The target is an ankyrin repeat-containing protein from Moumouvirus.

Target sequence: MINEYEFKKYLVDAIRIDNINSAIELIKKHKYYNVALDTSIKENYIMLVKYLIINKYCSIDDAIIISLENLQMEIFSYLKKFVTDLKPLLNVVILNNNADSIIQIMEKIQDPYNFFY

Starting antibody Fv, numbered sequentially along each chain: VH: QVQLVQSGAEVKKPGASVKVSCKASGYTFTDGFMHWVRQAPGQGLEWMGTIRPDDGETNYAQKFQGRVSMTRDTSTSTVYMELSSLRYEDTAVYYCARKRDFLEDPEDPSLFDTLDYWGQGTLVTVSS VL: QSVLTQPASVSGSPGQSITISCTGTSSDVKFADFASWYQQHPGKAPKLMIYEATKRASGVSSRFSGSKSGNTASLTISGLQAEDEADYYCFSELSQTTHVFGGGTKLTVL

Here is the predicted structure of the unmutated complex.
Amino acid sequence: MINEYEFKKYLVDAIRIDNINSAIELIKKHKYYNVALDTSIKENYIMLVKYLIINKYCSIDDAIIISLENLQMEIFSYLKKFVTDLKPLLNVVILNNNADSIIQIMEKIQDPYNFFY
Amino acid sequence: QVQLVQSGAEVKKPGASVKVSCKASGYTFTDGFMHWVRQAPGQGLEWMGTIRPDDGETNYAQKFQGRVSMTRDTSTSTVYMELSSLRYEDTAVYYCARKRDFLEDPEDPSLFDTLDYWGQGTLVTVSS
Amino acid sequence: QSVLTQPASVSGSPGQSITISCTGTSSDVKFADFASWYQQHPGKAPKLMIYEATKRASGVSSRFSGSKSGNTASLTISGLQAEDEADYYCFSELSQTTHVFGGGTKLTVL
């Protein structure tokens, strides 16, 4: 059994050579789902994000929050299609981040007015 | 080819339990989800719950909470649904159904459950 | 009573087109984007026809199509044939923990 640090290292290696099958096998063996989600989003590896969400190992809400906090706007744009109301998630981002980070996030959001519909 | 083969018909008395099996083949059993759906005679389809065979995590319809238990055996690629405290209205055909595989459309897979392969059904009759 | 409302029955003549609706509550407009449709002949297991509202499952005739508008998903069968006579169900995930079938629609081919 490897720890989360070692798992993250091996997962990043698999992601960077675009080996989805190895990444999935690592996740199934070690079950560090939240580490896998965070790592996949930070590496902008949308295929593994989709895998984690589709198999319900991780919530869409968490993935949206992590995507916004890491300015991964492609992943965010994909995931927002599946959520009815983004306001609670945006409120979590606002509450948990400093003003400079919130400004960066809001600058990346094309038409932030749509979040409040 | 994907195949889901269920155990045979059962006759049970009120108050008993029944355990229906669903053996999967033709895909990686630990990928995705298995759903259970029942259909009383002359009635529509009713979702009962789901199990993730990878780790055994379950999600049950509120109506069956406390009476249903879903388990799996990865060594035999088999999912089980057990319904306890049987009543006459539990008489139904019970189906297992697989959530569509992630890898069939990896570019834009559905995040919502879609049931692409179904077992043949298991008739459970609750009778005195 | 299902929260996804389908007509109890529809009918059509061979060669015609028919449409079966599946309407959610006004508060769940996203279900229609991802609804799936199942055909069930008497004594048989259901068969997936349409997924993600508009995508045809493998091996399903192009006579079957799906569409959506607002909180309504629709299944359209063109060039109606006798073998299309069956029960049809919509299905959707209304929340992370709520999965529901519509009440079903009996299609009769006259």

All structures and effects on binding described here come from computation, not from experiment.

## Variant 1

Might the heavy-chain Arg52Tyr and Phe102Ile variant be expected to bind the target more poorly?

Result: Yes, far poorer binding is expected. Arg52 in CDR-H2 hydrogen-bonds to the target backbone at Asn55 and Lys56, while Phe102 in CDR-H3 rests against target Met47, Lys50, Tyr51 and Ile54. The variant cannot be placed reliably, and neither mutation can be blamed alone. The parent sequence, which changes only when a variant improves on it, remains the starting design.

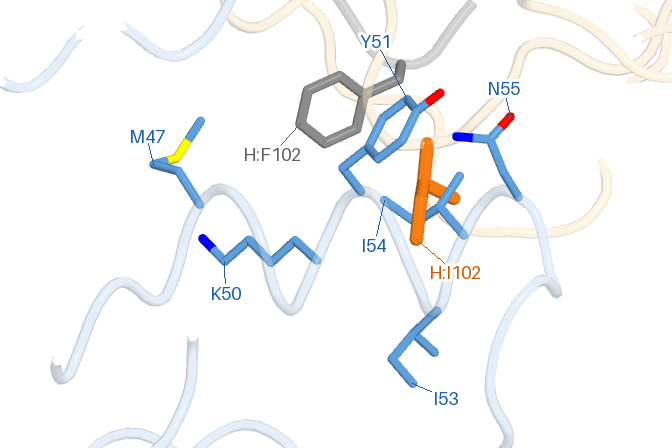
Heavy-chain Phe102Ile laid onto the parent pose, with the old side chain gray, the new one orange, and target residues including Met47, Tyr51 and Ile54 blue. Here and below, any dashes link polar atoms that lie close in one sampled model; a bond that most other predictions lack is treated as absent in the text.

## Variant 2

If the parent sequence acquires heavy-chain Arg52Tyr and Phe112Trp, which direction would binding move?

Result: Sharply downward, the prediction says. In the parent, CDR-H3 Phe112 touches target Phe82; the variant's contacts are too uncertain to describe. Arg52Tyr is common to both large losses, which suggests that tyrosine cannot replace arginine's hold on the target backbone.

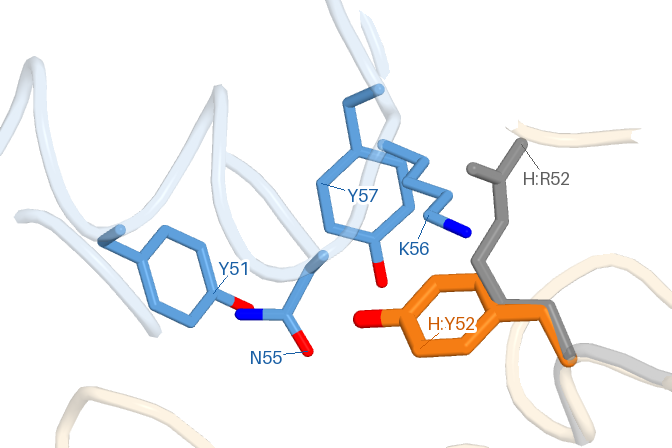
Heavy-chain Arg52Tyr laid onto the parent pose, near target Asn55, Lys56 and Tyr57.

## Variant 3

Is the heavy-chain Glu107Tyr variant a weaker or stronger partner for the target?

Result: Apparently neither, as modelled. Both residues hydrogen-bond to target Lys50 through the CDR-H3 backbone, so the side chain probably matters little.

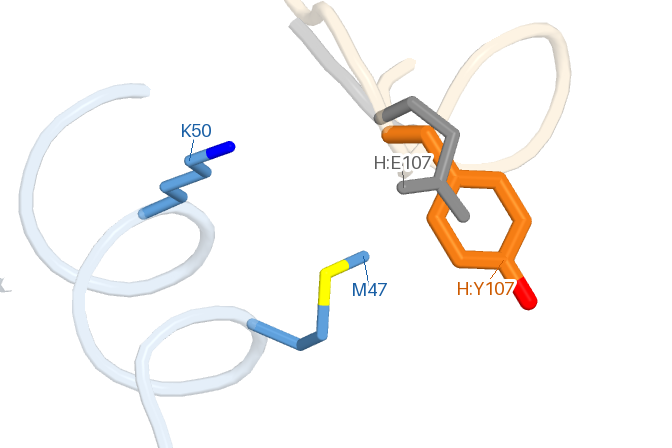
Heavy-chain Glu107Tyr beside target Met47 and Lys50.

## Variant 4

Is the heavy-chain Pro53Phe and Pro106Glu variant an improvement over the parent sequence?

Result: Yes, a predicted improvement, and both mutations are kept. Pro106 in CDR-H3 only grazes target Met47 and Lys50, and neither new residue makes a lasting contact. Elsewhere, heavy-chain Asp31 gains packing against target Lys28 and a hydrogen bond to target Tyr51. Removing the prolines may let the loops settle differently.

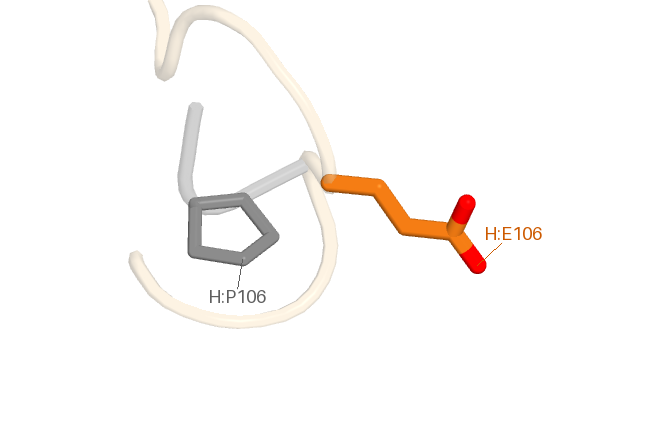
Heavy-chain Pro106Glu, with the old binder laid onto the new pose and no target residue close enough to draw.

## Variant 5

Might the heavy-chain Lys99Pro variant be expected to bind more poorly?

Result: No; it is predicted to bind better and becomes the parent sequence. Lys99 in CDR-H3 hydrogen-bonds to the backbone of target Ile54 but puts a positive charge near target Lys56. Proline makes no stable contact, while the heavy-chain Gly32 backbone gains a hydrogen bond to target Asn55. Relief of charge repulsion plausibly outweighs the lost contacts.

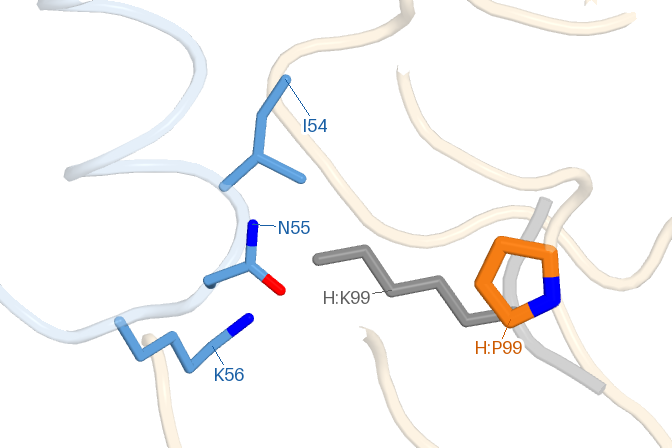
Heavy-chain Lys99Pro near target Ile54, Asn55 and Lys56.

## Variant 6

If the parent sequence acquires light-chain Phe34His, which way would binding move?

Result: Probably nowhere; predicted binding stays flat. Phe34 in CDR-L1 leans on target Phe82, and histidine gives up that contact, so this aromatic pairing seems dispensable.

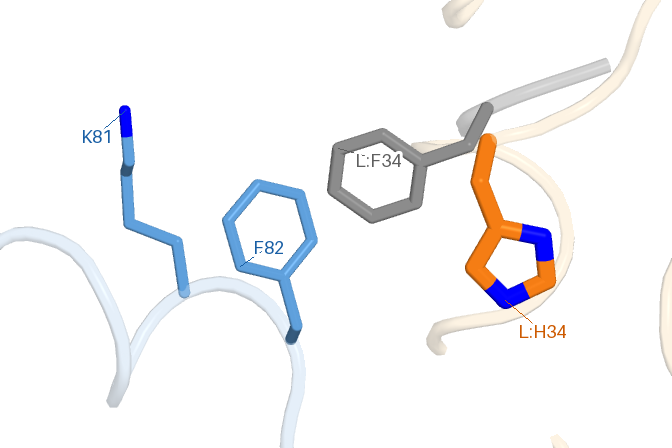
Light-chain Phe34His beside target Lys81 and Phe82.

## Variant 7

Is the variant with heavy-chain Asp31Trp and light-chain Phe34Trp a weaker or stronger partner?

Result: Weaker, it appears from the model. Asp31 in CDR-H1 forms a salt bridge with target Lys28 and a hydrogen bond to target Tyr51; tryptophan keeps only packing against Tyr51. Heavy-chain Thr30 and Asp54 also lose bonds to target lysines. Light-chain Trp34 still touches target Phe82 and adds a hydrogen bond to its backbone, so the lost acid is the likelier cause.

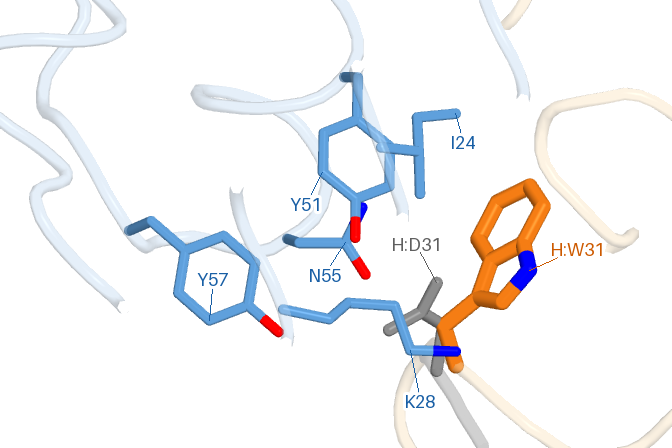
Heavy-chain Asp31Trp near target Lys28, Tyr51 and Tyr57.

## Variant 8

Is the light-chain Asp33Ser and Ala57Pro variant an improvement over the parent sequence?

Result: Yes, a computed improvement, and both mutations carry forward. Unlike aspartate, Ser33 in CDR-L1 sits against target Phe82, which light-chain Glu52 now also reaches. Position 57 in CDR-L2 has no lasting contact either way. A small neutral residue may suit the hydrophobic ring better, though the two mutations are not tested separately.

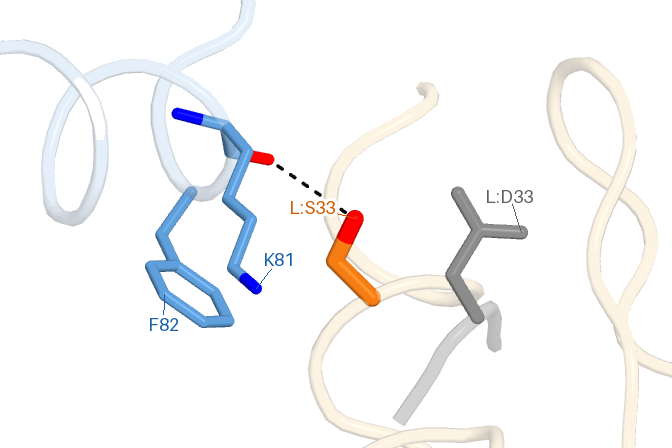
Light-chain Asp33Ser beside target Lys81 and Phe82.

## Variant 9

Might the light-chain Glu93Asp variant be expected to bind more poorly?

Result: Yes, poorer binding is expected. Glu93 in CDR-L3 forms a salt bridge with Lys56 in a target loop, and aspartate, one carbon shorter, apparently cannot reach. New contacts elsewhere, including a bridge from heavy-chain Asp113 to that lysine, do not compensate.

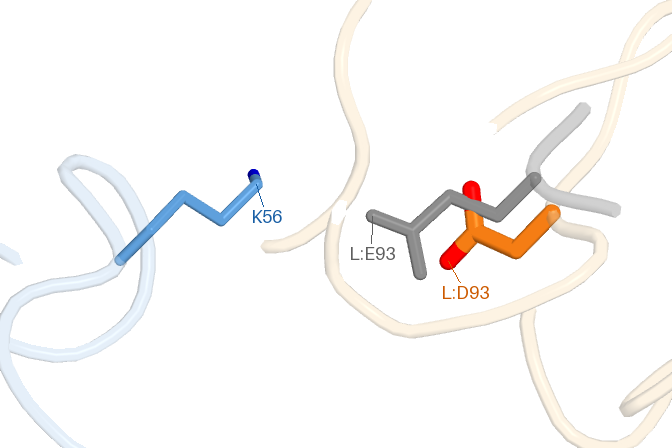
Light-chain Glu93Asp with target Lys56.

## Variant 10

If the parent sequence acquires heavy-chain Leu111Tyr, which direction would binding move?

Result: Downward, the model suggests. Leu111 in CDR-H3 nestles among target Lys50, Ile53, Tyr78 and Phe82, all on helices. Tyrosine merely brushes target Ile54, and the light-chain Glu93 salt bridge disappears. Its rigid, polar-tipped ring probably fits this largely hydrophobic patch poorly.

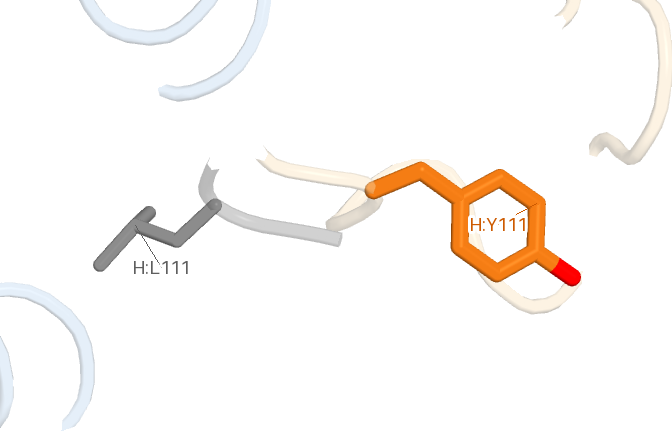
Heavy-chain Leu111Tyr, with the old binder laid onto the new pose and no target residue close enough to draw.

## Variant 11

Is the heavy-chain Glu106Asp and Leu111Ala variant a weaker or stronger partner?

Result: Weaker, by prediction. Position 106 gives up only a faint contact with target Met47, whereas Ala111 loses leucine's packing and just grazes target Ile54. Alanine is probably too small to fill the site.

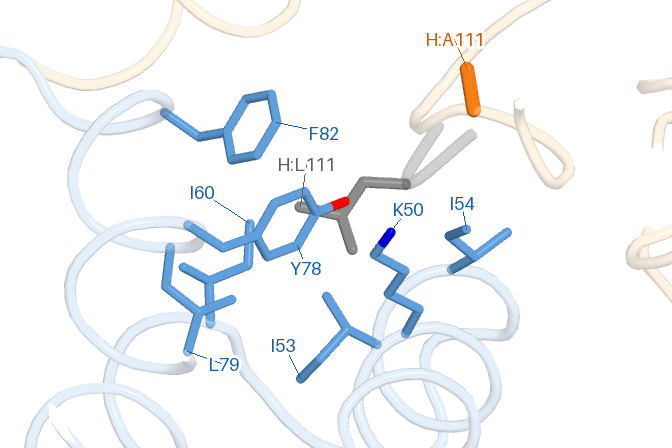
Heavy-chain Leu111Ala among target Lys50, Ile53, Ile54, Tyr78 and Phe82.

## Variant 12

Is the heavy-chain Leu103Tyr variant an improvement over the parent sequence?

Result: No, it is a predicted step backward. Leu103 in CDR-H3 lies against target Ile20 and Ile24, while tyrosine retains only Ile24. An aliphatic side chain seems to match this helical surface better, even though heavy-chain Pro109 and Leu111 gain contact with target Ile54 in the variant.

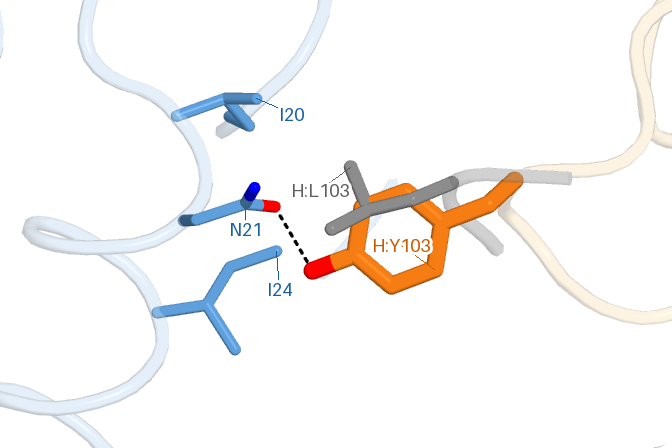
Heavy-chain Leu103Tyr near target Ile20, Asn21 and Ile24.

## Variant 13

Might the heavy-chain Asp113Asn variant be expected to bind more poorly?

Result: No; predicted binding is similar. Asp113 in CDR-H3 hardly reaches target Ile54, whereas asparagine's amide hydrogen-bonds to that residue's backbone. The contacts do not explain why this brings no gain.

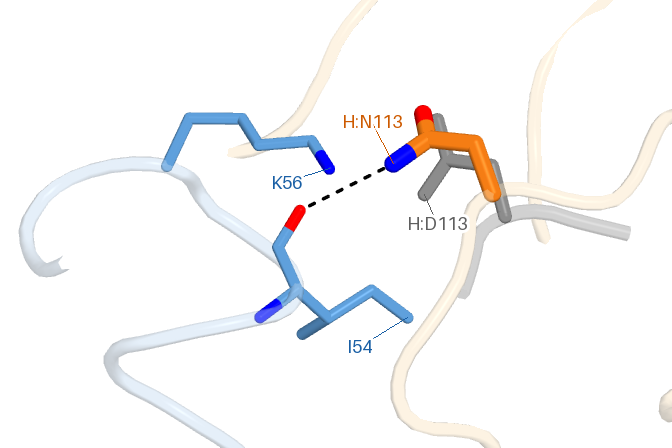
Heavy-chain Asp113Asn beside target Ile54 and Lys56.

## Variant 14

If the parent sequence acquires heavy-chain Gly32His and Leu111Trp, which way would binding move?

Result: Downward, as computed. Trp111 reaches target Ile46, Val49 and Leu79 but leaves Tyr78, and His32 in CDR-H1 loses glycine's backbone hydrogen bond to target Asn55. The salt bridge from heavy-chain Asp54 to target Lys31 also goes. Either bulky replacement could be shifting the interface.

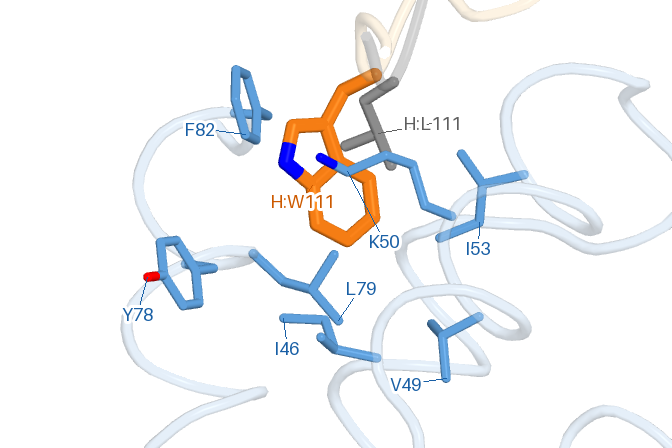
Heavy-chain Leu111Trp among target Ile46, Val49, Ile53, Leu79 and Phe82.

## Variant 15

Is the heavy-chain Arg52Leu and Leu111Met variant a weaker or stronger partner?

Result: Weaker, the prediction indicates. Methionine keeps leucine's contacts and adds target Leu79. Leu52, however, loses arginine's hydrogen bond to the target Asn55 backbone and its packing against target Tyr57, and heavy-chain Asp54 stops bonding to that tyrosine. Losing arginine is the likelier cause.

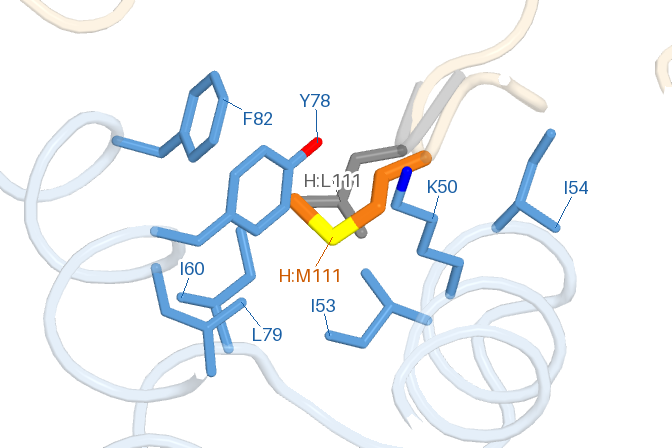
Heavy-chain Leu111Met among target Lys50, Ile53, Tyr78, Leu79 and Phe82.

## Variant 16

Is the light-chain Asp28Leu and Ser33Gln variant an improvement over the parent sequence?

Result: No, modelled binding takes a step backward. In CDR-L1, leucine loses aspartate's hydrogen bond to target Thr84, and Gln33 only skims target Lys81. Both position 33 and light-chain Glu52 come away from target Phe82. The missing polar group, the longer glutamine, or both may be responsible.

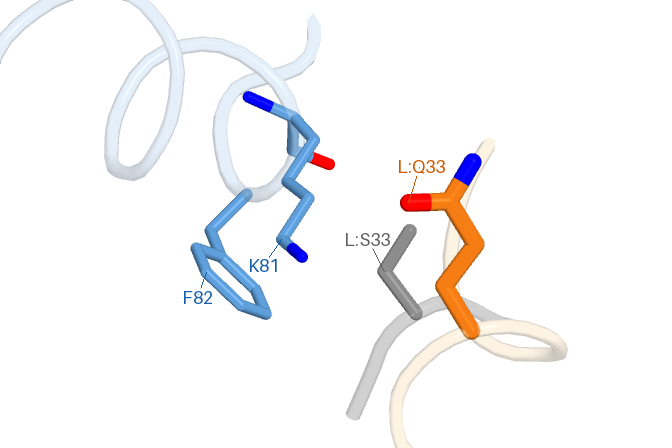
Light-chain Ser33Gln beside target Lys81 and Phe82.

## What does this target want from a binder?

The best design carries heavy-chain Pro53Phe, Lys99Pro and Pro106Glu with light-chain Asp33Ser and Ala57Pro. It is predicted to bind far better than the start, with moderate confidence in its interface.

Final sequence: VH: QVQLVQSGAEVKKPGASVKVSCKASGYTFTDGFMHWVRQAPGQGLEWMGTIRFDDGETNYAQKFQGRVSMTRDTSTSTVYMELSSLRYEDTAVYYCARPRDFLEDEEDPSLFDTLDYWGQGTLVTVSS VL: QSVLTQPASVSGSPGQSITISCTGTSSDVKFASFASWYQQHPGKAPKLMIYEATKRPSGVSSRFSGSKSGNTASLTISGLQAEDEADYYCFSELSQTTHVFGGGTKLTVL

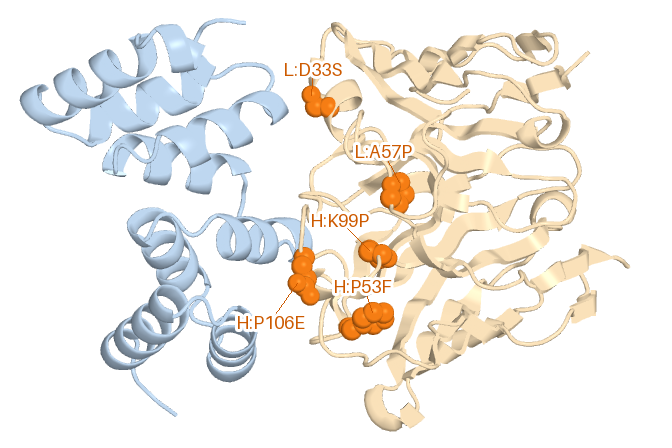
The final complex, with the target pale blue, the binder pale orange and the mutated side chains as orange spheres.

The predictions favor well-fitting hydrophobic side chains against the target's helices: heavy-chain Phe102 on target Met47, Tyr51 and Ile54, heavy-chain Leu103 on target Ile20 and Ile24, and heavy-chain Leu111 among target Ile53, Tyr78 and Phe82. A small neutral residue at light-chain 33 appears to suit the same phenylalanine.

Around this core, they favor acids that reach the target's lysines: heavy-chain Asp31 for Lys28, heavy-chain Asp54 for Lys31 and light-chain Glu93 for Lys56. Heavy-chain Arg52 and Gly32 seem worth keeping for their hydrogen bonds to target Asn55, although neither is mutated alone.

They disfavor lysine at heavy-chain 99 beside target Lys56, a shorter acid at light-chain 93, tyrosine at heavy-chain 103 or 111, and probably alanine at heavy-chain 111.